# Shaping a nanobody against RsfS

Our target is the ribosomal silencing factor RsfS, from Gammaproteobacteria: MQADEILSHAVEALEDVKGDKITVLEVGELTDMMDYMVICTGTSKRHVQSLGQNVVEHLKSNGLQPLGSEGREMGSEWVLVDLHDVVVHVMTEEARSFYDLEKLWDIKTREQ

Our starting binder is this nanobody: EVQLVESGGGLVQAGGSLRLSCVASGISILFHLMAWYRQPPGNERDWVATIYVVPFRLADSVKGRFTVSRDNAKNTLYLQMNSLEPEDTATYYCWDMIKGIWGQGTLVTVSS

Predicted starting complex, target first:
Amino acid sequence: MQADEILSHAVEALEDVKGDKITVLEVGELTDMMDYMVICTGTSKRHVQSLGQNVVEHLKSNGLQPLGSEGREMGSEWVLVDLHDVVVHVMTEEARSFYDLEKLWDIKTREQ
Amino acid sequence: EVQLVESGGGLVQAGGSLRLSCVASGISILFHLMAWYRQPPGNERDWVATIYVVPFRLADSVKGRFTVSRDNAKNTLYLQMNSLEPEDTATYYCWDMIKGIWGQGTLVTVSS
């Protein structure tokens, strides 16, 4: 399965469970570990878990076995799903703001 | 069993260098947001560095002197400390932000 197809399925899975602030970062030129990073906000720890679970199930039903997932247990506020060329991070708004993972990758300074 | 184990600490004279290691076992830390913290004697833990896959950020107090890296094949995080000062004396910890776990720490003592 190509990276673009994996990305489309991952975003669809997040949208199906009402994921918020779905952001796609194209990072393939910055690292060879993945092509896309997807960041999504859940409105609660439970919503974060549901979002992560649906990504796993949706990709499995479309023929892609995820390489792994982390944080789906114990009311975690951060779920990680490794989909080969696509890595999905789902976080509560508080966790997303605190860790600011997006800014670590943001090479496009937008002071216009 | 999920563990983070730091090593590489010791006694070093001011101006010297040390390289700390944090080896993860029982989990893969690939795509985890990881951090180095330090706890000076009698004080609270202070943030030193954060690293994801490639991008990293350092605390102002160690800018230009420290760098952080990782070796994914060895599931290991590194902290390179150069131009050490007595104020860098502390127990250094690595932290996995998704799992919320700390290592046991490694002591660095910088003598004047």

We number residues sequentially along each chain, not by an antibody scheme. Every structure and binding effect here is computed rather than measured, and could be mistaken.

The site is a largely hydrophobic patch with acidic edges. The binder's CDR1 lays F31 against target M33, M34, L80, D82 and V87. From CDR2, Y52 sits among target M34, M37, H89, L101 and W105, while CDR3 reaches target W78, Y99 and E70.

## 1. L30Y+L33I+V53L

The predicted effect of L30Y+L33I+V53L on binding, judged against the starting design, is a large reduction. Originally, binder L33 rests on target W78 and Y99, V53 meets target M33, and L30 has no stable partner. The variant cannot be placed confidently, so we cannot single out a cause.

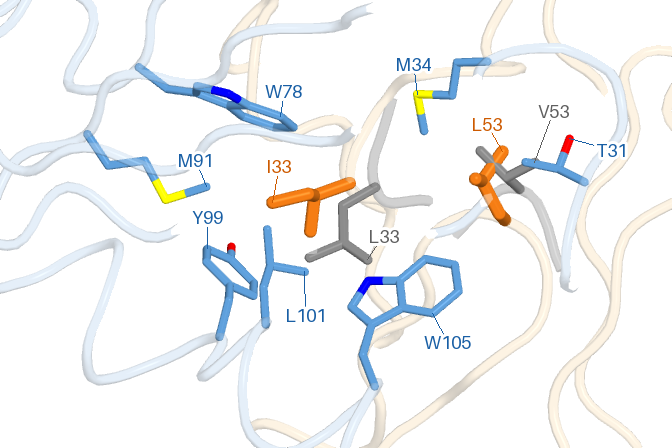
L33I and V53L near target M34, W78 and Y99, with old side chains gray, new ones orange and target residues blue. These views use one predicted model apiece and draw its polar contacts as dashes; the discussion ignores those that don't recur across predictions.

## 2. L30W+L33F+F56V

Were the binder to take on L30W+L33F+F56V, the expected result would be a severe loss of binding. Binder F56 only grazes target L104, so crowding from the new CDR1 rings seems the likelier trouble. Without a reliable pose, that remains a guess.

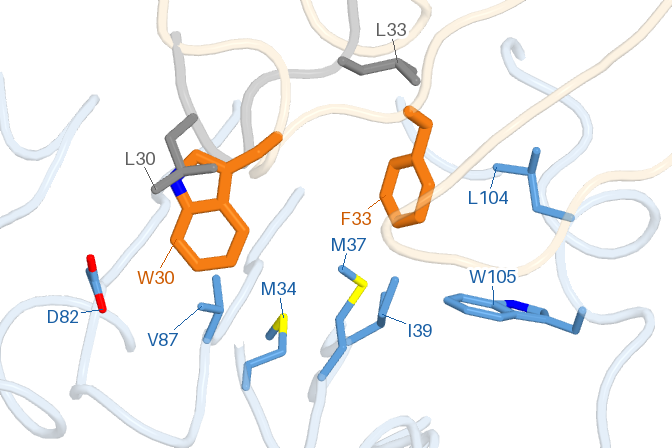
L33F and L30W with target M34, M37, V87 and W105.

## 3. I98F

I98F, compared with the starting design, is predicted to enhance affinity. In CDR3, isoleucine touches target W78 and L80. Phenylalanine keeps both and reaches E70 and G71, while binder H32 gains a hydrogen bond to target E70. The flat ring probably covers this stretch of sheet more fully. We carry it forward.

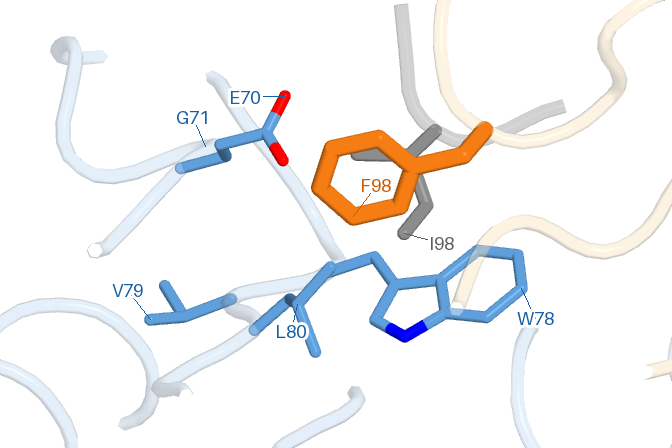
I98F beside target E70, G71, W78 and L80.

## 4. Y52F

As far as modelled binding goes, Y52F is highly detrimental. The binder's tyrosine hydrogen-bonds to target H89 amid hydrophobic neighbours. Remove just the hydroxyl, and no convincing pose remains. That suggests this pocket wants a polar partner as well as a ring.

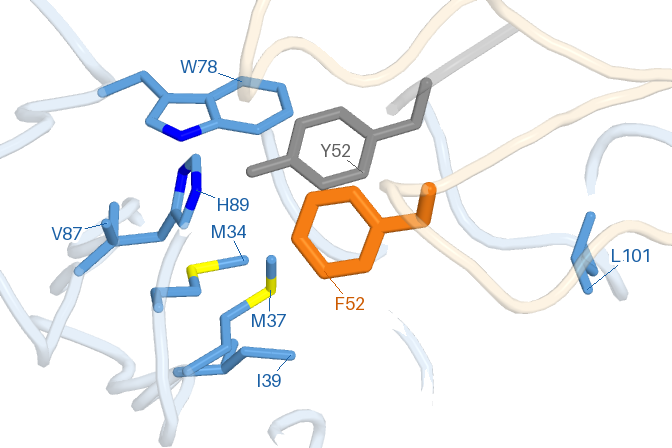
Y52F among target M34, M37, H89 and L101.

## 5. L30E

With L30E included, the binder is expected to fall far short of the best design so far. Binder L30 by now leans on target M33, and the glutamate variant has no dependable pose. Target M33 lies between D32 and D35 in sequence, so added negative charge may be repelled.

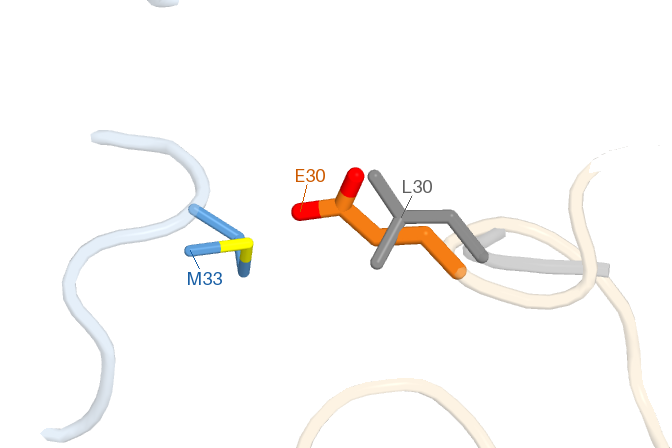
L30E near target M33, with the variant laid onto the earlier design's pose.

## 6. V54T+F56Y+G100K

Should V54T+F56Y+G100K be made, predicted recognition of the target improves. Binder V54 merely brushes target L30 and T31, whereas threonine, similar in shape, hydrogen-bonds to T31. Where glycine had no lasting contact, binder K100 forms a salt bridge with target E77 and a hydrogen bond to Y99. Binder Y56, like phenylalanine, just skims target L104. The new polar contacts plausibly help, though we cannot divide the credit. We keep all three mutations.

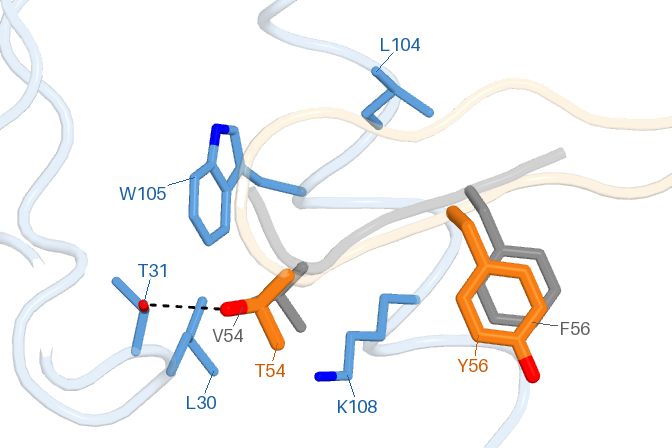
V54T and F56Y near target L30, T31 and L104.

## 7. L33A+Y52D+Y56W

The computed effect of L33A+Y52D+Y56W, judged against the best design so far, is weaker binding. Binder L33 spans target W78, Y99 and L101, but alanine scarcely reaches L101. Binder D52 touches target L104 and hydrogen-bonds to W105, abandoning M34, M37, H89 and L101. Binder W56 finds target Q112, while the binder's F31 loses target M33 and its K99 loses the salt bridge to E70. Apparently the new contacts cannot repay the lost packing.

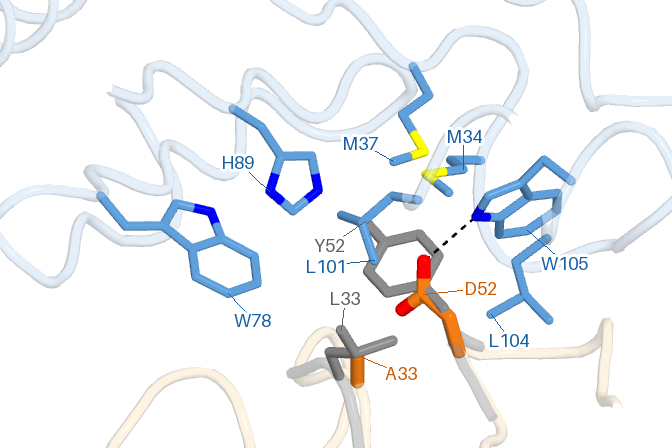
Y52D and L33A with target M37, W78, H89, L101 and W105.

## 8. L30Y+F31Y+T54L

Were the binder to take on L30Y+F31Y+T54L, modelled binding would drop sharply. Binder Y30 still meets target M33, and Y31 keeps most of phenylalanine's packing while hydrogen-bonding to the M33 backbone. Binder L54 touches target T31 but cannot hydrogen-bond to it. That loss may matter, yet these modest changes hardly explain so large a fall.

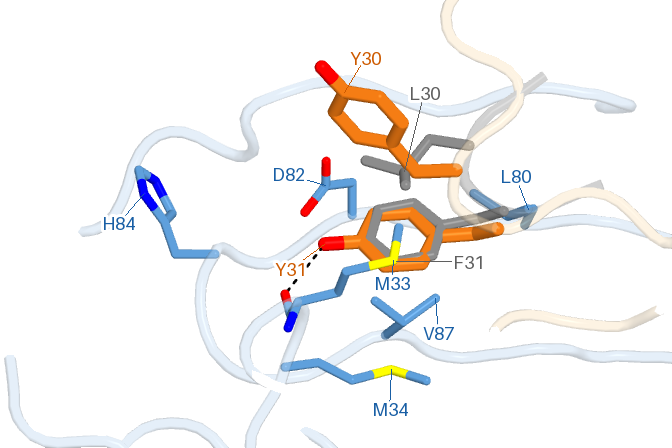
F31Y and L30Y beside target M33, M34, L80, D82 and V87.

## 9. L30K+M97A+K100G

L30K+M97A+K100G, compared with the best design so far, is predicted to roughly preserve affinity. Binder K30 still rests on target M33, presumably through its hydrocarbon stem, and A97 still touches target Y99. Glycine gives up the bonds to target E77 and Y99. Either those count for little, or the other mutations compensate. We stay with the step 6 design.

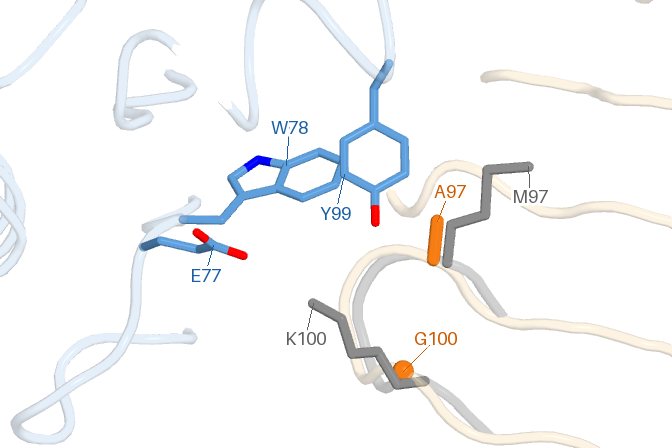
M97A and K100G near target E77, W78 and Y99.

## 10. F98K

As far as predicted binding goes, F98K is detrimental. The binder's lysine lies against target W78 and hydrogen-bonds to its backbone, but releases E70, G71 and L80. A slender, charged chain seems a poor substitute for the ring's broad face.

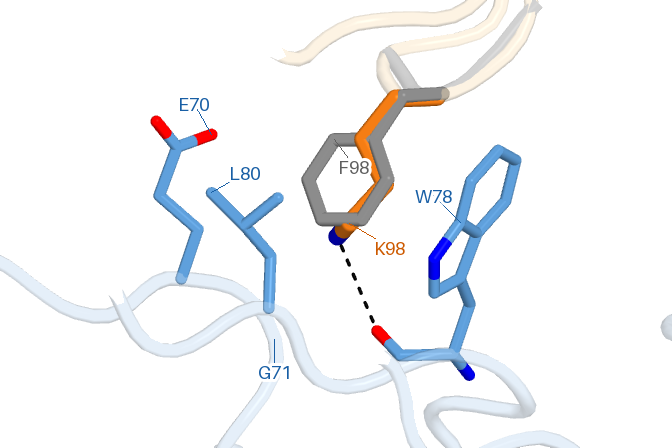
F98K with target E70, G71, W78 and L80.

## 11. F98G

As long as F98G is included, the binder is expected to badly underperform the best design so far. With the ring gone, only glancing contact with target W78 and Y99 remains, and binder F31 slips off target M33. Glycine probably leaves a gap, and may loosen CDR3 too.

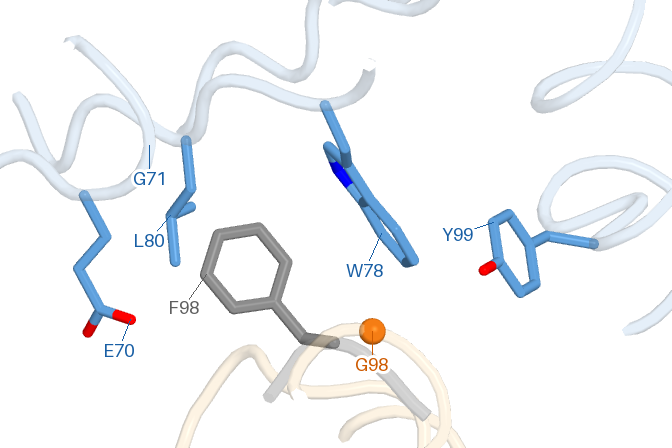
F98G with target E70, W78, L80 and Y99.

## 12. F98W

Should F98W be made, computed recognition of the target deteriorates steeply. Tryptophan keeps target E70, W78 and L80 but loses G71. Now look further away: binder F31 loses target M33 and M34, and binder Y52 also loses M34. The larger ring may force the other loops out of position.

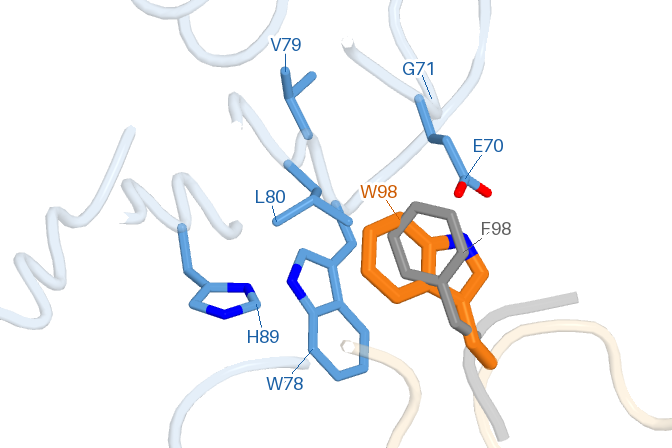
F98W against target E70, G71, W78 and L80.

## 13. F31V+H32F+L33Y

The predicted effect of F31V+H32F+L33Y on binding, judged against the best design so far, is a large reduction. The binder trades F31's broad packing for a small side chain, removes the group that hydrogen-bonds to target E70, and brings extra bulk toward target W78, Y99 and L101. No credible pose emerges, and any of these could be responsible.

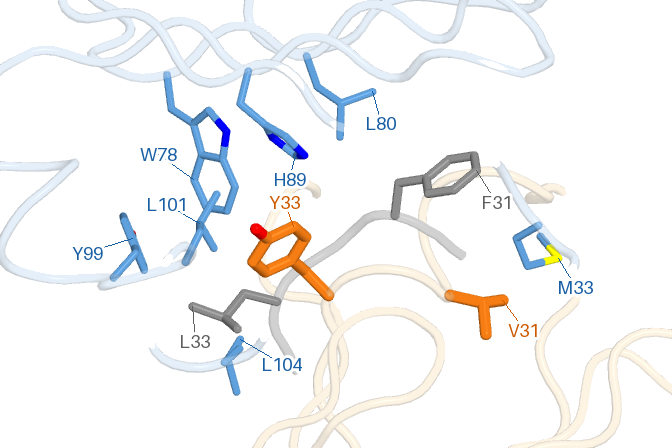
L33Y and F31V with target M33, W78, L80 and Y99.

## 14. H32Y+L33M+V53L

Were the binder to take on H32Y+L33M+V53L, we would expect a major loss of binding. These mutations look conservative, but they lengthen side chains already touching the target: H32 at target E70, L33 at W78, Y99 and L101, and V53 at M33. Space may be tight, though the uncertain pose cannot show us where.

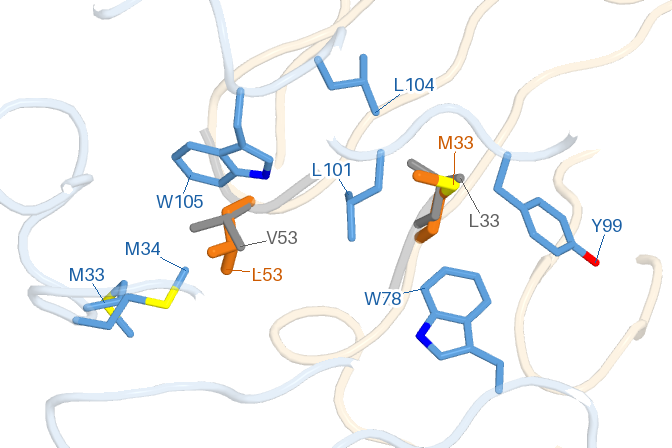
L33M and V53L near target M33, W78, Y99 and L101.

## 15. F31K

F31K, compared with the best design so far, is predicted to greatly reduce affinity. Lysine keeps target M33, D82 and V87, even forming a salt bridge with D82, and binder N72 picks up target M33. But contact with target M34 and L80 disappears. A charge pair seems unable to replace the ring on this mostly nonpolar surface.

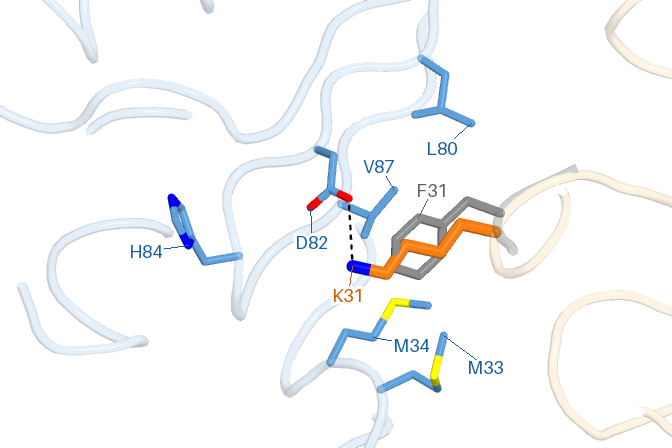
F31K beside target M33, M34, L80, D82 and V87.

## 16. L30K+Y52H+M97A

As far as modelled binding goes, L30K+Y52H+M97A is beneficial. Binder K30 and A97 retain target M33 and Y99, respectively. Histidine keeps a ring against target M37, H89 and L101, and hydrogen-bonds to W105 instead of H89. It lets go of target M34, while binder F31 loses M33 and M34, so the contacts do not fully explain the gain. Unlike step 9, this variant has both H52 and K100, and either could make the difference. We adopt all three mutations.

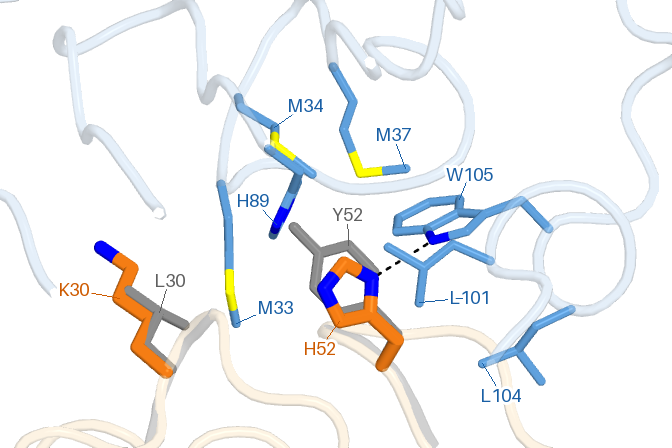
Y52H and L30K with target M33, M37, H89, L101 and W105.

## What this target wants

The best design overall carries L30K+Y52H+V54T+F56Y+M97A+I98F+G100K. It has a confidently modelled interface and is predicted to bind far better than our starting point.

Here is its sequence: EVQLVESGGGLVQAGGSLRLSCVASGISIKFHLMAWYRQPPGNERDWVATIHVTPYRLADSVKGRFTVSRDNAKNTLYLQMNSLEPEDTATYYCWDAFKKIWGQGTLVTVSS

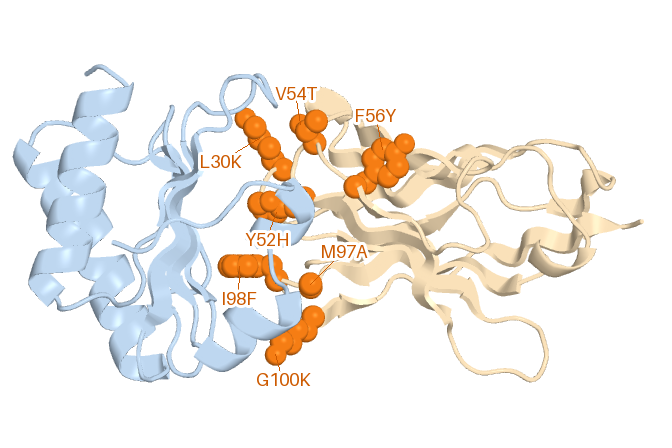
The whole final complex, with the target pale blue, the binder pale orange and side chains that differ from the start as orange spheres.

So what do the predictions favor? They favor phenylalanine at binder position 98, over target W78 and L80, and at 31, against target L80 and V87. At binder position 52, they favor a ring that can hydrogen-bond, histidine or tyrosine. They also support keeping binder H32, L33 and V53, although these only ever change in combinations.

Around that core, the favored designs pair binder T54 with target T31 and binder K100 with target E77, though neither benefit is isolated. Lysine at binder position 30 and alanine at 97 are tolerated.

The predictions argue against glutamate at 30, phenylalanine at 52, lysine in place of either core phenylalanine, and glycine or tryptophan at 98. Above all, they favor well-fitted rings with polar contacts added around them, and give little reward for trading that packing for a new bond.